# An antibody Fv against an Enterococcus OmpR/PhoB-type domain

The starting design is an antibody Fv set against an edge of its target, an OmpR/PhoB-type domain-containing protein from Enterococcus. All structures and outcomes here are model predictions rather than experimental results.

Target: MEQEKLLLTIEDCTLAADQYSVELCAKELMILIKLFTTKDTKAFVSPVTLNEEIWKEDQFRGKRDSQKIRYYLFRMRKKIEESLKIKDFFYSVHGKGYKMNDSIDLKIQIVKE

Starting design: VH: EVQLVESGGGLVQPGGSLRLSCAASGFTVSNSQMSWVRQAPGKGLEWVATITAKKGKTYYLDSVKGRFTISRDSSKNTLYLQMNSLRAEDTAVYYCAPLDNGSSNYWGQGTLVTVSS VL: DIQMTQSPSSLSASVGDRVTITCKASQNIGINLAWYQQKPGKAPKTLIYLADWLATGVPSRFSGSGSGTDFTLTISSLQPEDFATYFCLQLRKHPFTFGQGTKVEIK

Predicted structure:
Amino acid sequence: MEQEKLLLTIEDCTLAADQYSVELCAKELMILIKLFTTKDTKAFVSPVTLNEEIWKEDQFRGKRDSQKIRYYLFRMRKKIEESLKIKDFFYSVHGKGYKMNDSIDLKIQIVKE
Amino acid sequence: EVQLVESGGGLVQPGGSLRLSCAASGFTVSNSQMSWVRQAPGKGLEWVATITAKKGKTYYLDSVKGRFTISRDSSKNTLYLQMNSLRAEDTAVYYCAPLDNGSSNYWGQGTLVTVSS
Amino acid sequence: DIQMTQSPSSLSASVGDRVTITCKASQNIGINLAWYQQKPGKAPKTLIYLADWLATGVPSRFSGSGSGTDFTLTISSLQPEDFATYFCLQLRKHPFTFGQGTKVEIK
Repeated sequence: MEQEKLLLTIEDCTLAADQYSVELCAKELMILIKLFTTKDTKAFVSPVTLNEEIWKEDQFRGKRDSQKIRYYLFRMRKKIEESLKIKDFFYSVHGKGYKMNDSIDLKIQIVKE
Repeated sequence: EVQLVESGGGLVQPGGSLRLSCAASGFTVSNSQMSWVRQAPGKGLEWVATITAKKGKTYYLDSVKGRFTISRDSSKNTLYLQMNSLRAEDTAVYYCAPLDNGSSNYWGQGTLVTVSS
Repeated sequence: DIQMTQSPSSLSASVGDRVTITCKASQNIGINLAWYQQKPGKAPKTLIYLADWLATGVPSRFSGSGSGTDFTLTISSLQPEDFATYFCLQLRKHPFTFGQGTKVEIK
């Protein structure tokens, strides 16, 4: 299977693929970590979960929250894929949510000198 | 498609100076953590100096600190090592390479520096 | 400074043998460990980065393992072209330090 090898460095919030890199903001970092920790399960990351855990909102307010989350993940995915020259970083399934693609092989480190 | 070419080596007397160049093509030097690594004849590899991607922070082997200066020129896509106050123990083949956490297999062929009376 | 100690210093093996080279760091370096191959008269070549990811174009008979302080390079079935010297390098913190090298000779 073809794999995209990515390195996340927590200290500077940088995601890298070979010579390409992109800096993530706090929300993008939290979403990426949630997608990664769910990747090897059968579960998807739902919009309700993202709203509660990332946006820190106790109630999901229907269409407005789903549109907010959908647009944010669209921009995040585009930013990552264009910056790193990769495709299919994560995908969505209607009624289920978001999942990191199996083709992504991610390592995480805390500090880079 | 990616290529690193070192130059500037040669014979120099102790106390002398040399400037090594590493011309890069197929990638941007300032986007990579670039290093100089040396190898004395018949010996192992020894890291000499690093300049970090983007910010350009520099780090040196203790024995060369104050004598060697690593730098780069983005307009020429070239890495440099200015070597001053050369000593016999600096005699080695000098390689440039991106020593980072990437998959890149881009080492130059090396340039020989000989420090001898 | 982080010392890197390779074992063995040299070895002789036959084509088809499984070869194992170890590298021990004096401090925890996480996964910040690379392996290089160098043939006589040639520049080094990256084999493994981040402890266990193969560099582009490296045959799958090479593999890396380990984290923290103990690391291993394995050649699952030694080939004639694998006659070379192998070095580990820690990239955790400056000064970056190489192991002293392991020379692999074909019997």

Numbering is sequential along each chain, and binder residues are marked VH or VL. VL Trp53 lies against target Lys5, Leu6, Asp105 and Lys107 and hydrogen-bonds to Asp105. Target Lys107 also meets VL Ile31 and Leu50 and forms a salt bridge with VL Asp52. VH Asn101 rests on target Leu7, VH Ser103 hydrogen-bonds to target Asp18, and VL Lys93 and His94 contact target Glu113.

Each mutant is compared with its parent, the best design up to that point.

## VH G102Q and VL D52K

Together, these mutations decrease predicted affinity, and the parent stays. The mutant cannot be placed reliably on the target. VH Gly102 only grazes target Asp18, whereas VL D52K turns the salt-bridge partner of target Lys107 into a like charge, plausibly repelling it.

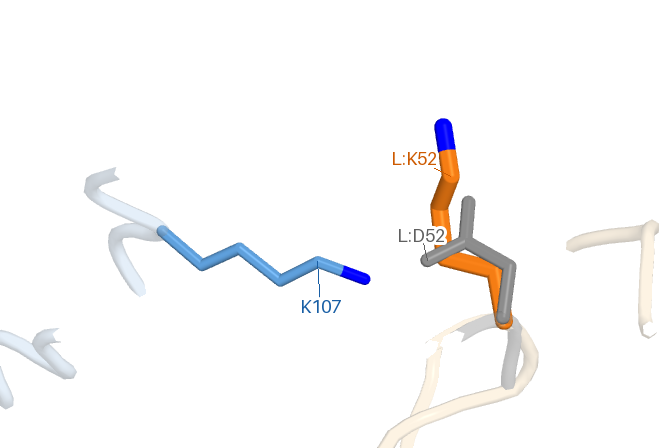
VL D52K laid onto the parent's pose beside target Lys107, with the old side chain gray, the new one orange and target residues blue. Only one of the repeated predictions is pictured each time, with dashes for its possible hydrogen bonds; the description keeps to bonds found in a majority of the models.

## VH G102K and VL W53Y

This pair impairs predicted binding and is dropped. Again the placement is uncertain. Tyrosine may cover less of the target than tryptophan does, but the long lysine in VH could also be responsible.

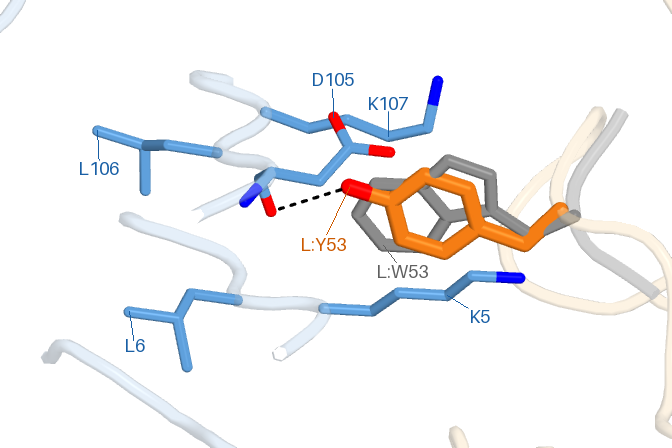
VL W53Y with target Lys5, Leu6, Asp105 and Lys107.

## VL I29V and L50I

This mutant is predicted to outperform the parent and replaces it. VL position 29 makes no consistent contact either way. VL Ile50 keeps leucine's packing and backbone hydrogen bond with target Lys107, though not its contact with target Leu7. VL Leu54 gains a backbone hydrogen bond to target Lys5, suggesting that the loop sits more snugly.

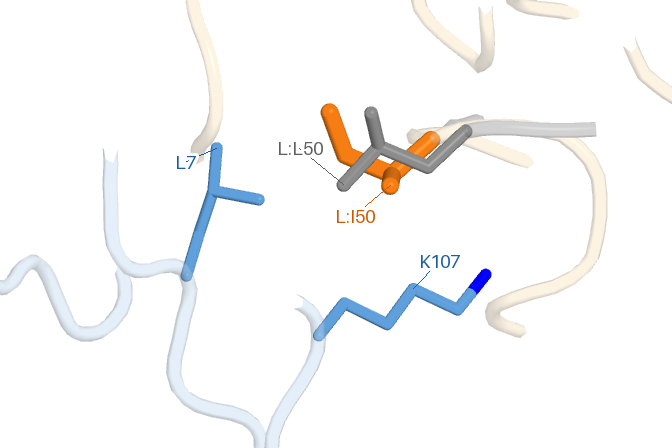
VL L50I with target Leu7 and Lys107.

## VH D100I and VL K93Q

These mutations increase predicted affinity and are carried forward. The pose shifts. VH Ile100 lightly meets target Leu7, Gln109 and Val111, largely nonpolar surroundings that may suit it better than aspartate. VL Gln93 rests against target Lys112, where lysine would bring a like charge.

VH Lys57 gains a salt bridge to target Glu113. VH Asn101 leaves target Leu7 to bond with the target Asp18 backbone, while VH Ser103 loses its backbone bond to Asp18. VL Asn32 switches its hydrogen bond from target Gln109 to the Ile110 backbone.

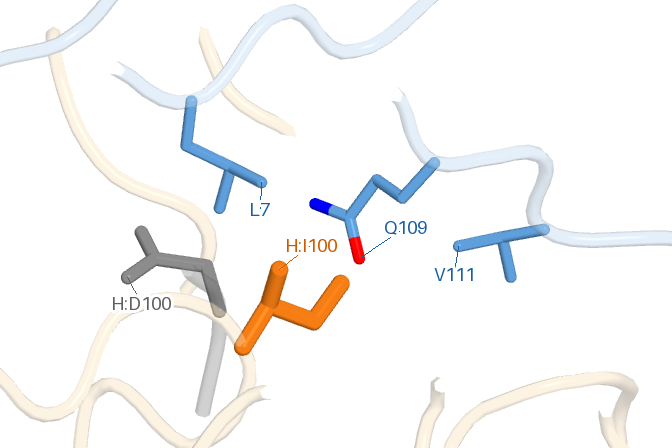
VH D100I with target Leu7, Gln109 and Val111, the old binder laid onto the new pose.

## VH Y59N and VL Y49D

This pair weakens modelled binding and is not kept. The tyrosines brush target Glu113 and Lys5, respectively, and neither shorter replacement holds a contact. VL Trp53 gains contact with target Leu7. These small differences do not clearly explain the result.

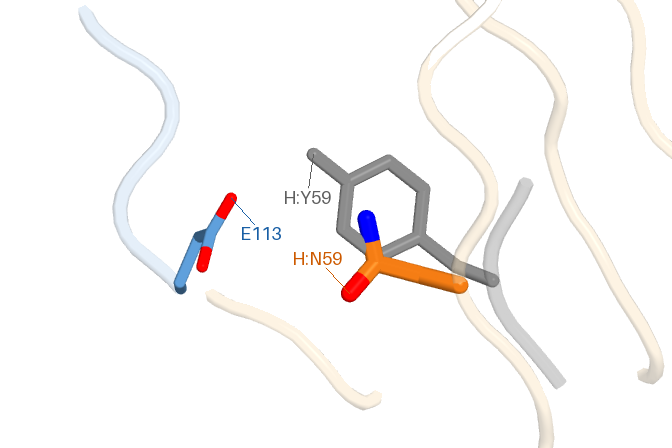
VH Y59N with target Glu113.

## VH F27Y, VH N101Y and VL D52S

This mutant is predicted to fall far below the parent, which stays. VH Tyr27 preserves contact with target Gln19, but VH Tyr101 trades the bond to the target Asp18 backbone for packing against Ala16. Neutral VL Ser52 cannot form the salt bridge to target Lys107. VL Ile31 and Ile50 also lose interactions with that lysine, and VL Trp53 loses its bond to target Asp105, suggesting that the whole patch loosens.

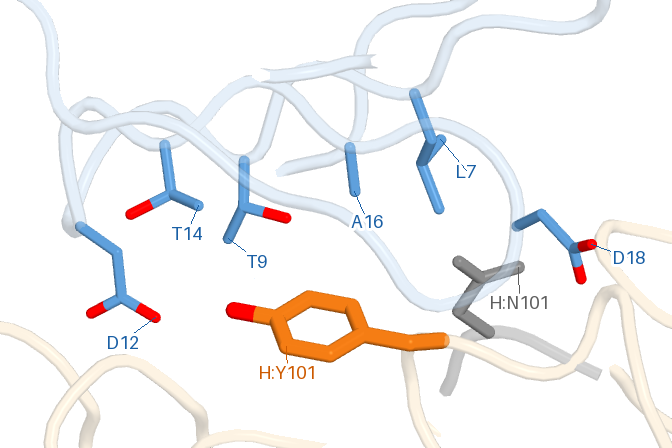
VH N101Y with target Leu7, Ala16 and Asp18.

## VL I31L, Y49N and F96R

These mutations sharply decrease predicted affinity and are dropped. VL Leu31 still meets target Lys107 and adds a backbone bond to Gln109, while VL Asn49 gives up a faint contact with target Lys5. VL Arg96 loses phenylalanine's packing against target Val111, a nonpolar partner probably ill suited to a charge. The pose shifts, undoing the VH Lys57 salt bridge and the backbone-directed bonds of VH Asn101 and VL Asn32.

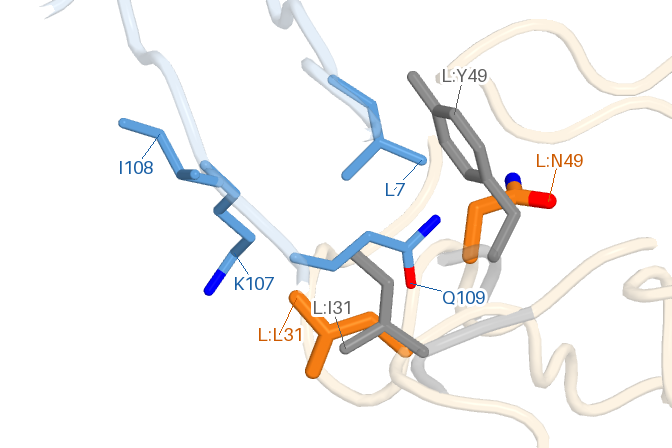
VL I31L and Y49N with target Leu7, Lys107 and Gln109, the old binder laid onto the new pose.

## VH G26R and VL D52E

This pair impairs computed binding, so the parent stays. VH position 26 only skims target Gln19 either way. VL Glu52 retains the salt bridge, but VL Ile50 and Leu54 lose their backbone bonds to target Lys107 and Lys5. The longer acid may displace the loop, and new packing against target Gln19 and Lys112 apparently does not compensate.

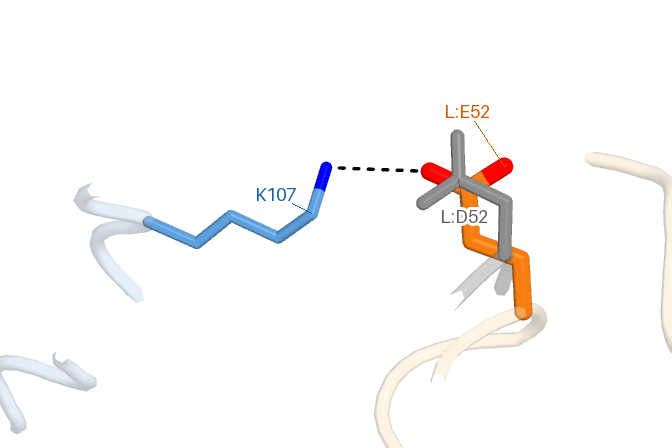
VL D52E with target Lys107.

## VH G102T, VL Y49N and VL H94Y

This mutant is predicted to bind better and becomes the parent. Where glycine has no lasting contact, VH Thr102 nestles against target Lys5, Leu6 and Leu7 and takes over from VH Asn101 in bonding to the target Asp18 backbone. Its compact side chain offers both a methyl and a hydroxyl.

VL Tyr94 turns histidine's light contacts into packing against target Val111 and a backbone-to-backbone bond with Lys112. VH Tyr59 gains a hydrogen bond to target Glu113, and VH Lys54 reaches target Ser21. VL Asn49 has no stable contact and also appears in the preceding I31L mutant, so its contribution is unclear.

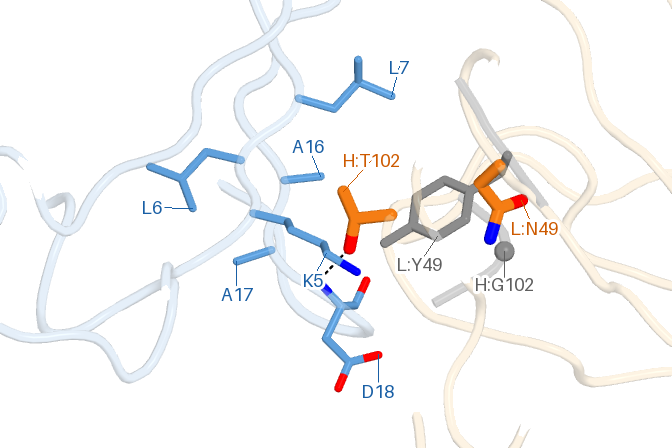
VH G102T and VL Y49N with target Lys5, Leu6, Leu7 and Asp18, the old binder laid onto the new pose.

## VL W53Y and Y94H

These mutations greatly decrease predicted affinity and are dropped. No dependable pose emerges. They shrink aromatic residues at both ends of the VL interface, by target Asp105 and Val111, so either could contribute.

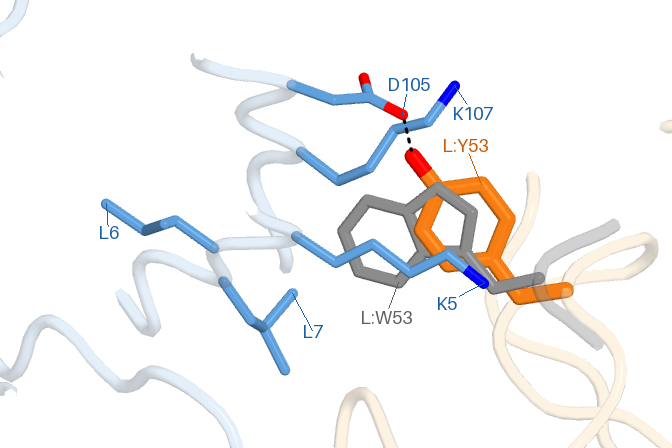
VL W53Y with target Lys5, Leu6, Asp105 and Lys107.

## VH S103T and Y106L

This pair weakens predicted binding and is not kept. VH Thr103 turns faint contacts into packing against target Lys5 and hydrogen bonds with Asp18, while VH position 106 moves its light touch from target Asp18 to Gln19. However, VH Thr102 loses target Lys5 and Leu7, and VH Lys54 loses target Ser21. The new contacts may come at the expense of better ones.

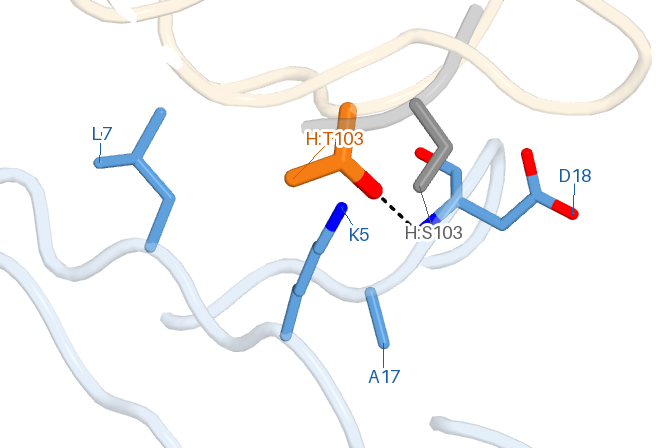
VH S103T with target Lys5 and Asp18.

## VH K54N and VL W53K

This mutant is expected to bind far less well than the parent, which stays. VH Asn54 leaves target Ser21 for Asp12, Thr14 and Glu23, and its loop adds bonds to Asp12. VL Lys53, lacking a broad ring, keeps only target Lys5. The VL Asp52 salt bridge and the hydrogen bonds of VL Asn32 and Ile50 disappear, probably outweighing the VH gains.

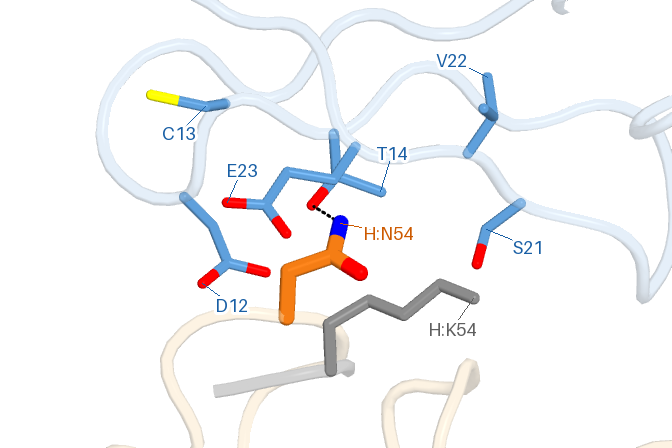
VH K54N with target Asp12, Thr14, Ser21 and Glu23.

## VH Y59K, VL W53H and VL Y94L

These mutations sharply reduce predicted affinity and are dropped. The mutant has no reliable placement. The large aromatics that contact target Glu113, Asp105 and Val111 all go at once, so their effects cannot be separated.

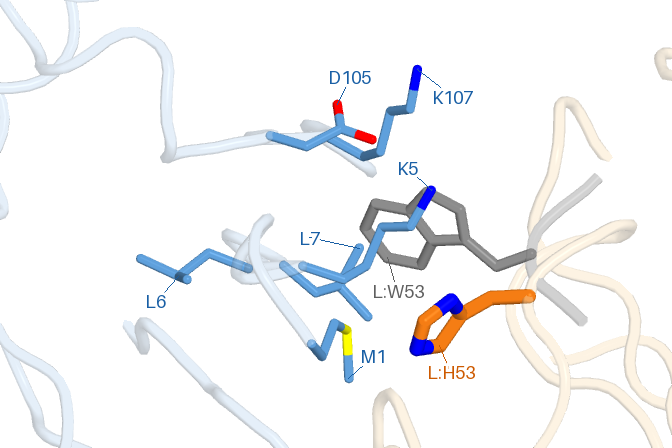
VL W53H with target Lys5, Leu6, Asp105 and Lys107.

## VL N32L and F96I

This pair greatly impairs modelled binding and is not kept. The VL Leu32 side chain cannot hydrogen-bond to the target Ile110 backbone. VL Ile96 loses target Val111, suggesting that hydrophobicity alone is insufficient there. The pose shifts, giving VL Arg92 a salt bridge to target Glu11 but costing packing against target Leu7, Ser21 and Lys107.

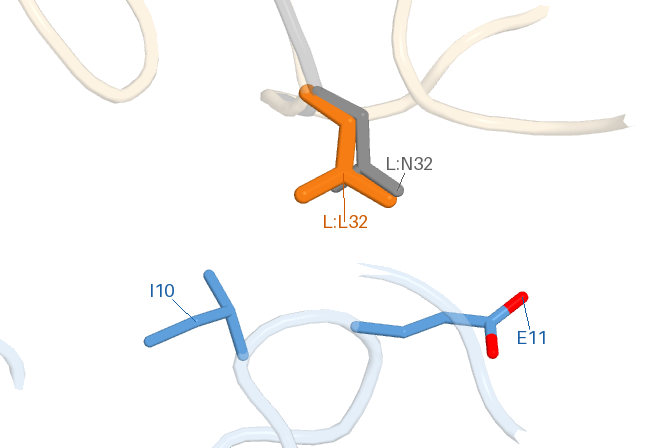
VL N32L with target Ile10 and Glu11, the old binder laid onto the new pose.

## VH K55G and VL L91Y

This mutant is predicted to fall far short of the parent, which stays. VH Gly55 loses contact with target Asp12, and VH Lys54 moves there from Ser21. VL Tyr91 exchanges leucine's slight contact with target Val111 for a hydrogen bond to Gln109. Its bulk may disturb the fit, as VH Thr102 loses target Lys5 and VL Ile31 loses target Lys107.

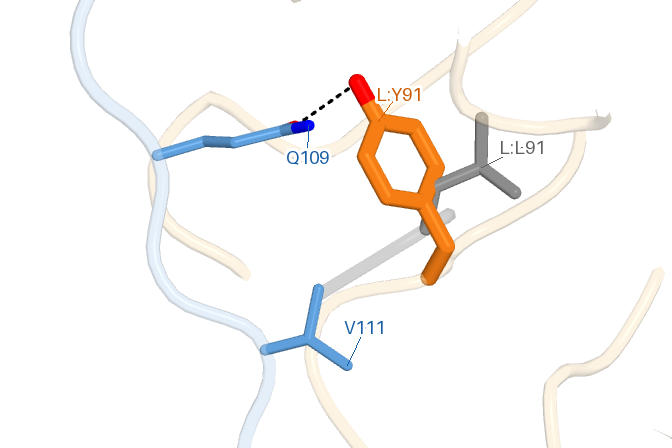
VL L91Y with target Gln109 and Val111.

## The final design

The best design carries VH D100I and G102T with VL I29V, Y49N, L50I, K93Q and H94Y. It is predicted to bind far better than the start, with moderate confidence in the interface.

Final design: VH: EVQLVESGGGLVQPGGSLRLSCAASGFTVSNSQMSWVRQAPGKGLEWVATITAKKGKTYYLDSVKGRFTISRDSSKNTLYLQMNSLRAEDTAVYYCAPLINTSSNYWGQGTLVTVSS VL: DIQMTQSPSSLSASVGDRVTITCKASQNVGINLAWYQQKPGKAPKTLINIADWLATGVPSRFSGSGSGTDFTLTISSLQPEDFATYFCLQLRQYPFTFGQGTKVEIK

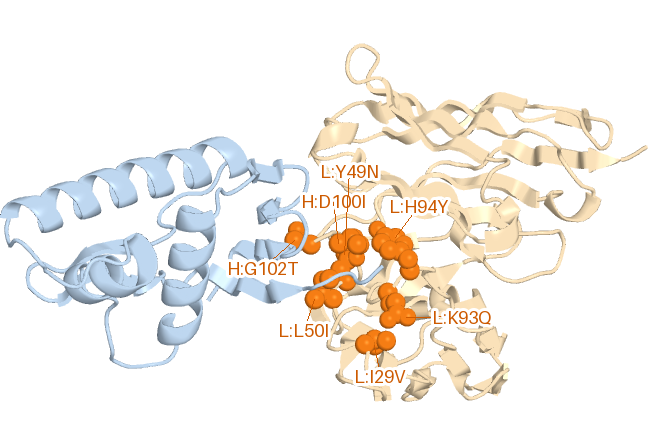
The final complex, with the target pale blue, the binder pale orange and side chains that differ from the start as orange spheres.

## What the target wants

Since every mutant combines mutations, individual preferences remain inferences. Around target Lys5 to Leu7, Asp105 and Lys107, the predictions favor a broad tryptophan at VL 53, a short acid at VL 52 and branched hydrophobic residues at VL 31 and 50. Compact VH Thr102 links this patch to target Asp18.

Along target Ile110 to Glu113, they favor a hydrogen-bonding asparagine at VL 32, neutral glutamine at VL 93, and aromatics at VL 94, VL 96 and VH 59, with nonpolar VH Ile100 nearby.

They disfavor replacing VL Trp53, Asp52 or Phe96, placing long side chains at VH 102, and enlarging VL Leu91. New hydrogen bonds elsewhere do not appear to repay a loosened hold on target Lys107.